# Fitting a helical minibinder to a bacterial SH3 domain-containing protein

An alanine has only a methyl group for a side chain, yet one in a loop of this target is where the first and third helices of a 67-residue minibinder converge. The target is an SH3 domain-containing protein from Acetobacteraceae, and the sequence here may represent a single domain of it.

Target sequence: MGTAPTAQGTAVAVPADPLLAFAATAAPGMESSVTLPQTGRPTRVRLLRAYNAASGHECREVLLGSGLEERSRLVCQADGTWREARPLLRSGTARP

Starting binder: SPEKKAFIALAETFDEQAVYVKNNPTPEAIAEHKATATRLEEMMKTTPLSPKIERNAKVNIAAAYQL

In silico complex, binder last:
Amino acid sequence: MGTAPTAQGTAVAVPADPLLAFAATAAPGMESSVTLPQTGRPTRVRLLRAYNAASGHECREVLLGSGLEERSRLVCQADGTWREARPLLRSGTARP
Amino acid sequence: SPEKKAFIALAETFDEQAVYVKNNPTPEAIAEHKATATRLEEMMKTTPLSPKIERNAKVNIAAAYQL
Repeated sequence: MGTAPTAQGTAVAVPADPLLAFAATAAPGMESSVTLPQTGRPTRVRLLRAYNAASGHECREVLLGSGLEERSRLVCQADGTWREARPLLRSGTARP
Repeated sequence: SPEKKAFIALAETFDEQAVYVKNNPTPEAIAEHKATATRLEEMMKTTPLSPKIERNAKVNIAAAYQL
């Protein structure tokens, strides 16, 4: 045995949410297709950039969709947890 | 400290606004984002922040003012 008593496993776990998983593991420029829970449809995703945001969190900007439906989403990591930074998601419901 | 926590919370709102403006570049959304940038700058005058946090905030605030 002899393992340290740190039961967190790793610094960062891969999220179950498909968008978060893509943002956490992709390299800039990488594209994929994920099925979003809100739509149930395969949606194109591309990692645009990784940067340090004003909050000091490491963030990843992801482009979702194509054409006129194209949207930017922001996914940030704090204390080993990835989450999407959207105003409506904090207390609201679905979004486009 | 309570002051740093308040700064970080507002900065998180600012970060969310940056993406919102990309998706909804209306004058109202841009003005709100710039207003939050100004509030962050004011808080930086009275809130002790590490050099790294201050630098990151300044870069992102400057980007908002370029809108």

Every structure and binding effect described here is computed, not measured.

That alanine is the target's A54. In the starting model, binder residues A11, F14 and D15 on helix 1 gather around it, joined by N60 from helix 3. Farther along helix 1, V19, K22 and N23 lie against the target's strands. Each round mutates the baseline, meaning the best design so far, and only an improvement replaces it.

## Helix 1 and its neighbouring helices

Round 1: What does A11K do on helix 1?

Result: Predicted affinity falls sharply. The binder's alanine nestles against target A54 and S55, whereas the lysine variant cannot be placed on the target with confidence. A long, charged side chain probably lacks room so close to the loop.

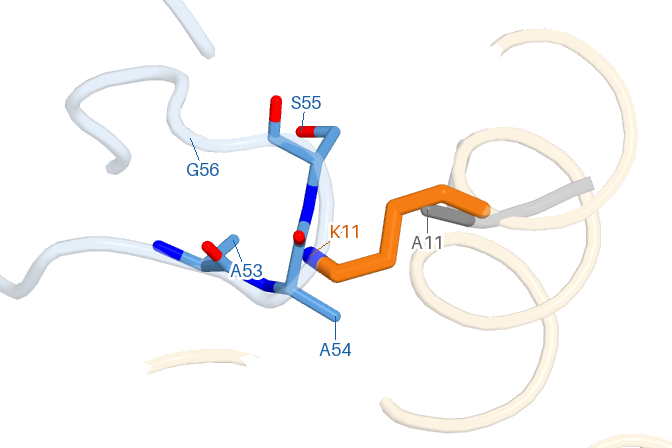
A11K is overlaid on the earlier pose near target A53, A54, S55 and G56, with the old side chain gray, the new one orange and target residues blue. These views use one predicted model apiece and draw its polar contacts as dashes; the discussion ignores those that don't recur across predictions.

Round 2: How does I8K/N23E, toward opposite ends of helix 1, fare?

Result: There is a large fall in predicted affinity. In the baseline, binder I8 only grazes target S55, while binder N23 rests against target R71 and S72 and hydrogen-bonds to the S72 backbone. The variant has no reliable binding geometry. The longer glutamate may spoil that bond, but either mutation could be responsible.

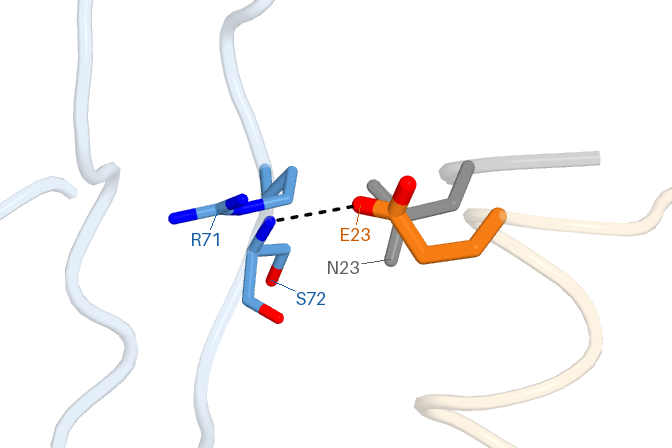
N23E is shown beside target R71 and S72.

Round 3: What about R39K on helix 2?

Result: Predicted affinity holds about level, and R39 stays. Neither side chain makes lasting contact with the target, and both are positive, which may be why the swap matters little. Elsewhere, binder N56 gains contact with target N52, to no evident benefit.

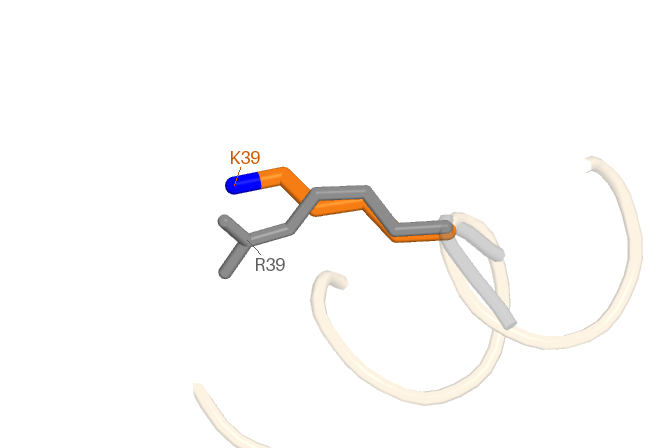
R39K is shown with no target residue near enough to draw.

Round 4: What follows from N56T/N60M on helix 3?

Result: Predicted affinity falls. Binder N56 only skims the target loop, and threonine settles against target A53. At binder position 60, methionine keeps contact with target A54 and reaches Y51, but gives up asparagine's contact with A53 and hydrogen bond to the N52 backbone. The new packing may not repay that lost bond, though the mutations are not tested separately.

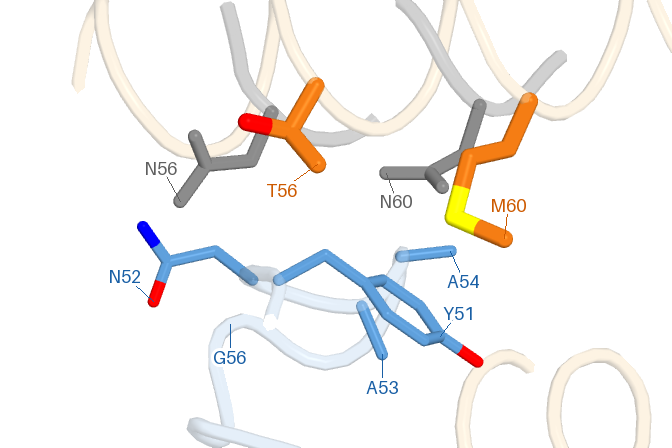
N56T/N60M is shown with target Y51, N52, A53, A54 and G56.

## The middle of helix 1

Round 5: How does helix 1 respond to D15R/K22H?

Result: Predicted affinity falls steeply. Binder D15 hydrogen-bonds to the backbone of target A54 and S55 and to the S55 side chain. Binder K22 forms a salt bridge with target E61, although it also lies near the target's positive R49. With both replaced, no dependable complex emerges. Arginine reverses one charge and histidine largely removes the other, so both interactions may suffer.

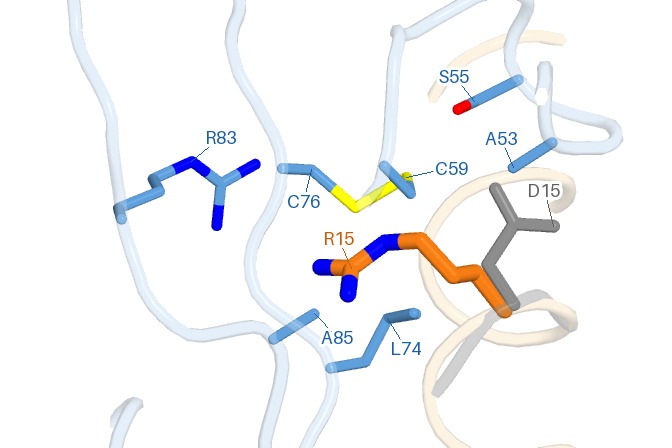
D15R is overlaid on the earlier pose among target residues including A53, S55, C59 and L74.

Round 6: What does D15F do by itself?

Result: Predicted affinity falls a long way, and the binder's placement becomes uncertain. Aspartate's compact carboxylate is well suited to accepting hydrogen bonds from backbone NH groups and a serine hydroxyl, just what this target loop offers. Phenylalanine cannot do the same and adds bulk, which probably explains the loss.

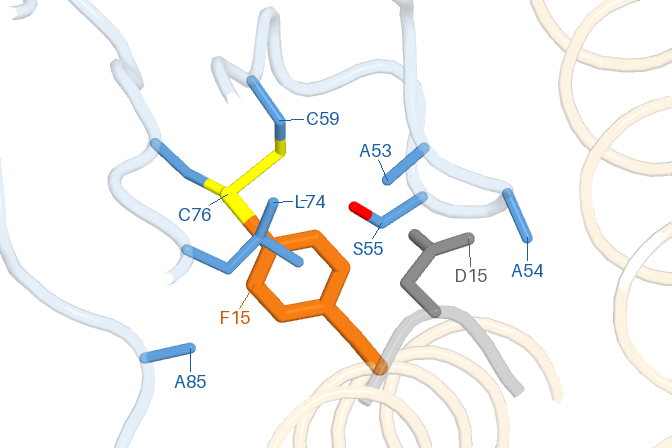
D15F is shown with nearby target residues including A53, A54, S55 and L74.

Round 7: Where does V19G/A57I, spanning helices 1 and 3, lead?

Result: The pair brings a fall in predicted affinity. Binder V19 lies across target S72, R73 and L74, whereas glycine scarcely reaches L74 and also tends to destabilize helices. Binder E16 loses its contact with target A85 as well. These costs seem to outweigh gains on helix 3, where I57 meets target A54 more fully than alanine does and binder N56 hydrogen-bonds to the target's A53 backbone.

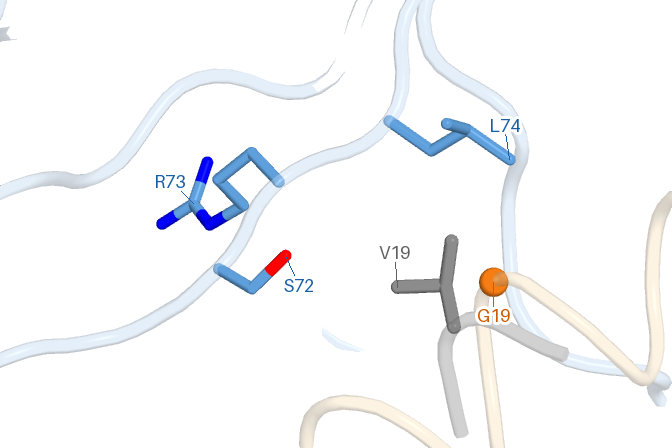
V19G is shown opposite target S72, R73 and L74.

Round 8: What happens with D15V/K22I on helix 1?

Result: Predicted affinity falls heavily, with no trustworthy model of the bound state. Valine is close to aspartate in size but cannot hydrogen-bond to the target loop through its side chain, and isoleucine cannot form a salt bridge with target E61. Lost polar interactions are a plausible cause, though each mutation's share is unknown.

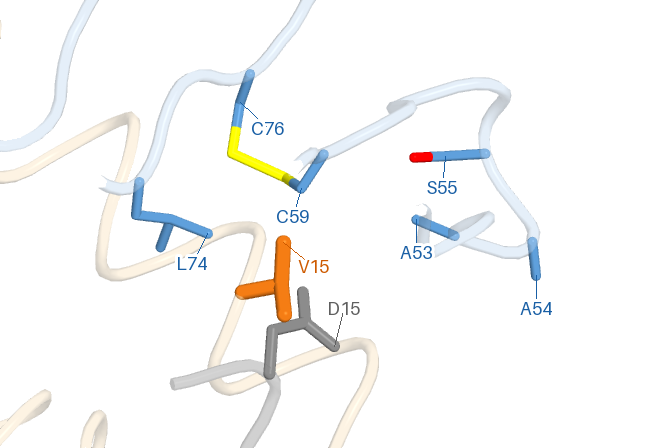
D15V is shown near target A53, A54, S55, C59, L74 and C76.

Round 9: How does E16Q/A64V, on helices 1 and 3, compare?

Result: Predicted affinity rises, and both mutations enter the baseline. Binder Q16 lies against target A85 and R86 just as glutamate does, while binder position 64 has no persistent target contact before or after. Binder T13 gains contact with target L88. Removing a negative charge beside an arginine is not an obvious benefit, and the contacts do not reveal which mutation helps.

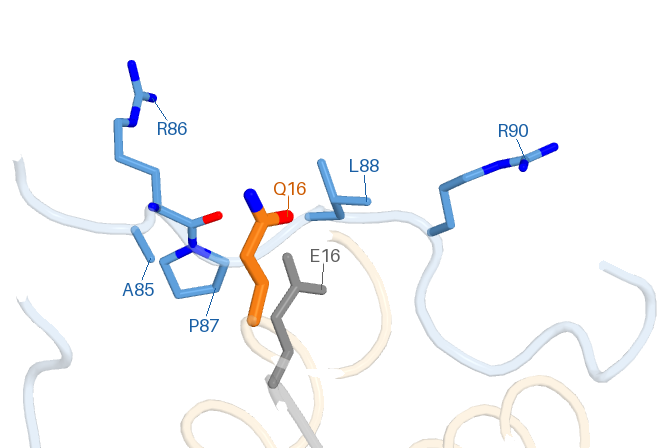
E16Q is shown alongside target A85, R86, P87, L88 and R90.

Round 10: What is the effect of D15W/V19I on helix 1?

Result: Predicted affinity falls far below the new baseline, and the variant cannot be docked convincingly. Isoleucine modestly enlarges the side chain facing target S72, R73 and L74, while tryptophan replaces the loop-binding carboxylate with a bulky ring system. Given the D15F result, tryptophan is the likelier culprit, and V19I cannot be judged separately.

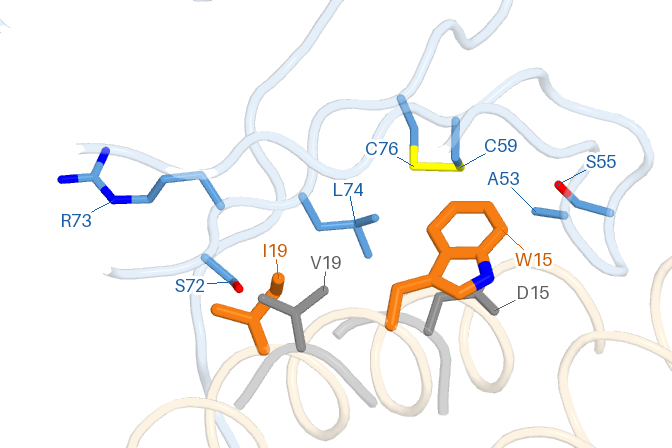
D15W/V19I is shown with target residues including A53, S55, S72, R73 and L74.

## Around the target loop and along the strand

Round 11: What comes of T13I/N56D, on helices 1 and 3?

Result: Predicted affinity rises, so the pair is carried forward. Binder I13 has less contact with target L88 than threonine does. Binder D56 stays against target N52 but lacks the hydrogen bond that N56 makes to the target's A53 backbone in the baseline. Meanwhile, binder K52 gains a hydrogen bond to the backbone of target G56. Aspartate, a helical turn away, might orient that lysine, but the paired change leaves the credit uncertain.

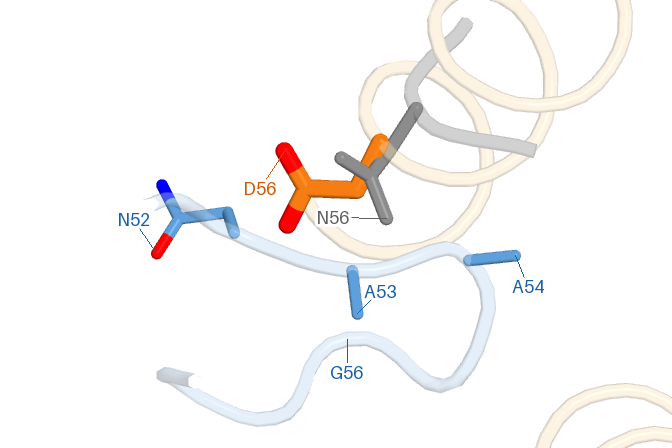
N56D is shown next to target N52, A53, A54 and G56.

Round 12: What does N23D do near the end of helix 1?

Result: Predicted affinity is essentially unchanged, and the baseline keeps N23. Aspartate preserves the contacts with target R71 and S72, including the backbone hydrogen bond, and adds a bond to the S72 side chain. Binder V19 loses touch with target R73, perhaps offsetting that gain.

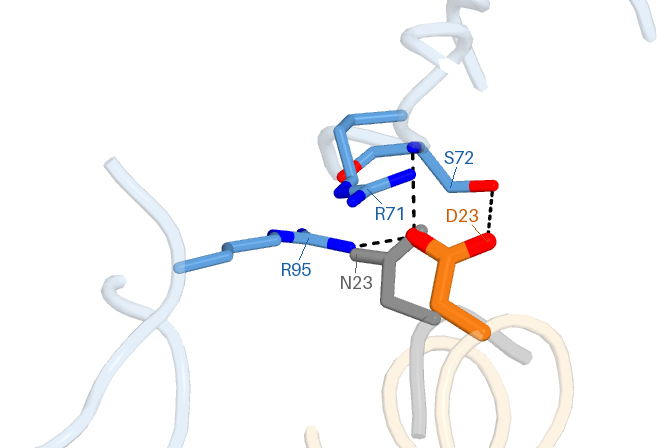
N23D is shown with target R71, S72 and R95.

Round 13: How does K52H on helix 3 play out?

Result: A large fall in predicted affinity follows. The lysine's hydrogen bond to the backbone of target G56 disappears, histidine finds no stable partner, and the binder shifts on the target. Lysine's reach and charged tip probably let it bond to a carbonyl that the shorter histidine cannot get to.

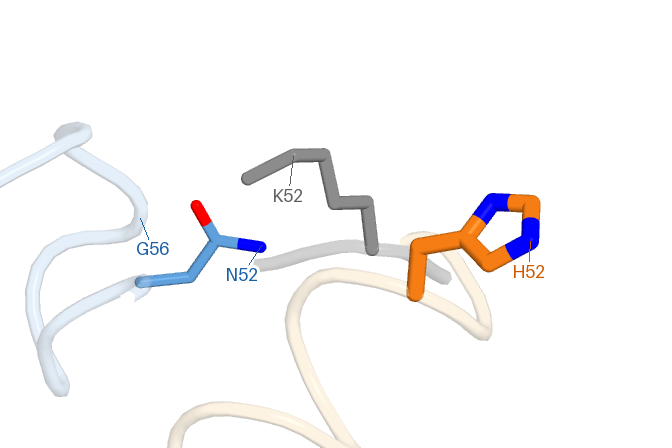
K52H is shown near target N52 and G56.

Round 14: What about A11L/K52Y, on helices 1 and 3?

Result: Predicted affinity falls sharply, leaving the bound arrangement unresolved. Leucine may crowd target A54 and S55 where alanine fits, and tyrosine may fail to reproduce lysine's bond to target G56. Both ideas agree with the earlier single mutations at these positions, but this round cannot separate them.

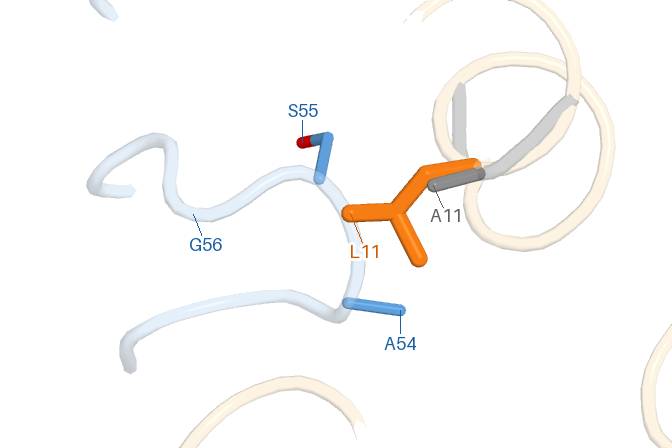
A11L is overlaid on the earlier pose beside target A54, S55 and G56.

Round 15: What happens with I53L on helix 3?

Result: This mutation brings a rise in predicted affinity and joins the baseline. Isoleucine only brushes target A54 and G56, whereas leucine sits against target S55. The side chains are isomers, so the benefit probably comes from shape: branching one carbon farther from the backbone seems to suit the loop's surface.

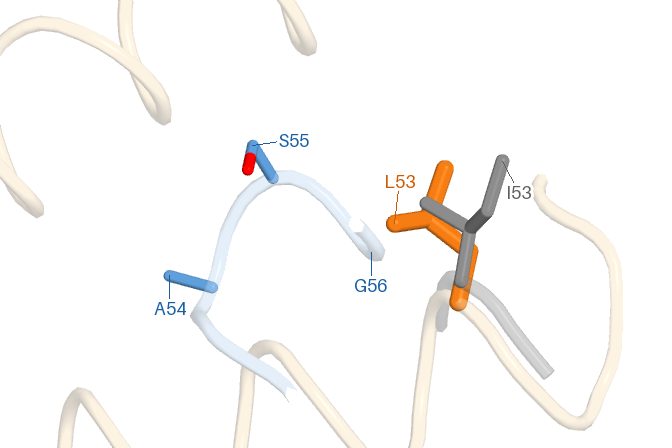
I53L is shown facing target A54, S55 and G56.

## The target-facing side of helix 1

Round 16: How does F14M on helix 1 fare?

Result: Predicted affinity falls steeply. The phenylalanine ring rests on target A54, which methionine hardly reaches. Binder D15 also loses its packing against target A54, binder K52 its bond to target G56, and binder L53 its contact with target S55. A new contact between binder Y20 and target P87 does not compensate. The rigid ring may help seat both helices around the loop.

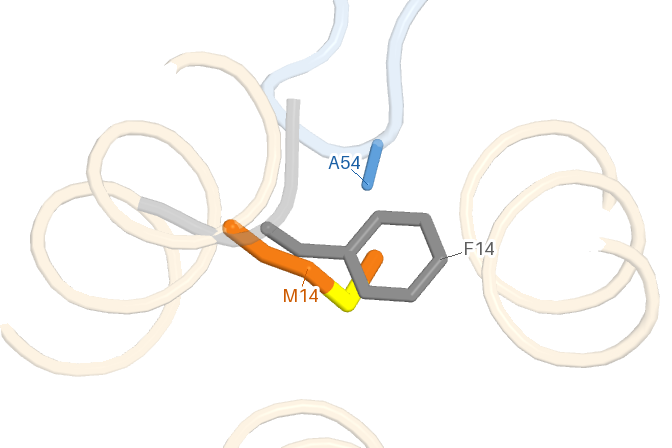
F14M is shown beside target A54.

Round 17: Where does I8Y/K52E, on helices 1 and 3, take the design?

Result: Predicted affinity falls by a wide margin, and no binding mode is clear. In the baseline, binder I8 lightly touches target S55 and H57, where tyrosine may be too large. Glutamate at binder position 52 cannot donate lysine's hydrogen bond to target G56. That loss would fit the other K52 variants, although I8Y may contribute.

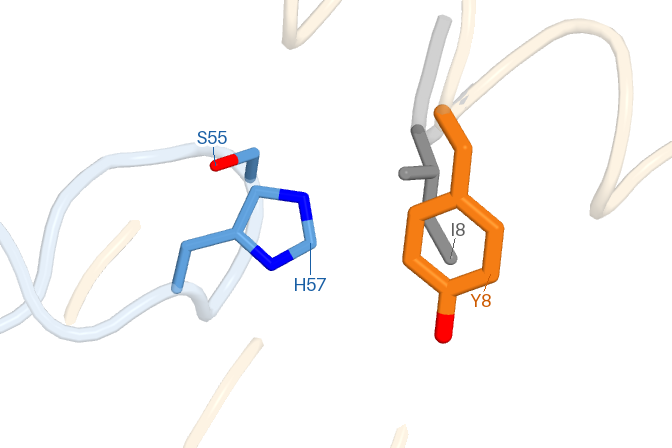
I8Y is overlaid on the earlier pose near target S55 and H57.

Round 18: What does Q16L do on helix 1?

Result: Predicted affinity stays about the same, so Q16 remains. In the baseline, glutamine contacts target A85 and R86 and hydrogen-bonds to the R86 backbone. Leucine loses the bond but extends the packing to target P87, apparently an even trade.

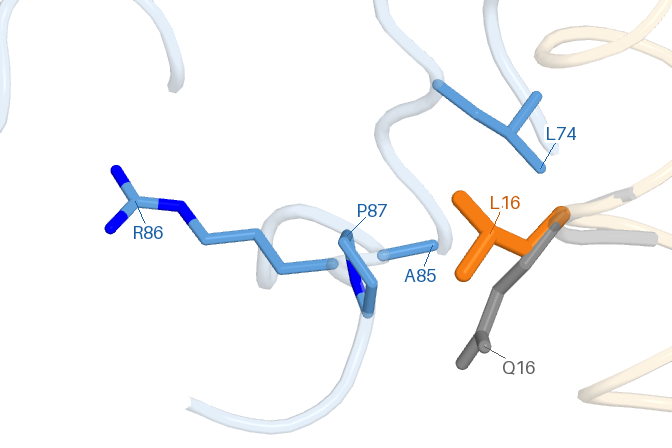
Q16L is shown with target L74, A85, R86 and P87.

## The whole interface

The best design is the baseline set in round 15, carrying T13I/E16Q/I53L/N56D/A64V. Its predicted affinity is far above that of the starting binder, and its interface is modelled with confidence.

Final binder: SPEKKAFIALAEIFDQQAVYVKNNPTPEAIAEHKATATRLEEMMKTTPLSPKLERDAKVNIAAVYQL

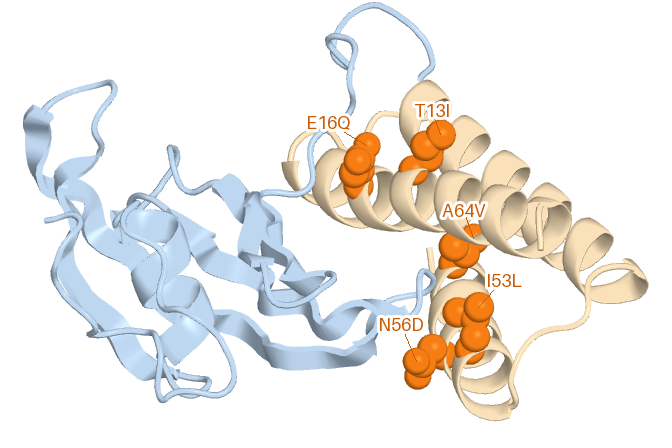
The final complex is shown with the target pale blue, the binder pale orange and side chains that differ from the start as orange spheres.

The predictions favor a binder that fits closely around the target's A54 and S55 and hydrogen-bonds to the backbone there. On binder helix 1, that means a small alanine at 11, an aromatic phenylalanine at 14 and a hydrogen-bond-accepting aspartate at 15. On helix 3, they favor lysine at 52 to reach target G56, leucine at 53 against target S55, and probably asparagine at 60 for the backbone of target N52.

Elsewhere, the modelled interface keeps binder E12 bonded to target H57, V19 against the target's S72 to L74 strand, and K22 paired with target E61, though none is mutated alone. There is some freedom at binder position 16, which accepts glutamine or leucine, and at 23, which accepts asparagine or aspartate. E16Q/A64V and T13I/N56D are supported only as pairs.

The predictions argue against enlarging binder A11, replacing D15 or K52, or exchanging the F14 ring for a flexible chain. With less certainty, because they come in pairs, they also disfavor glycine at 19, glutamate at 23, methionine at 60, and lysine or tyrosine at 8.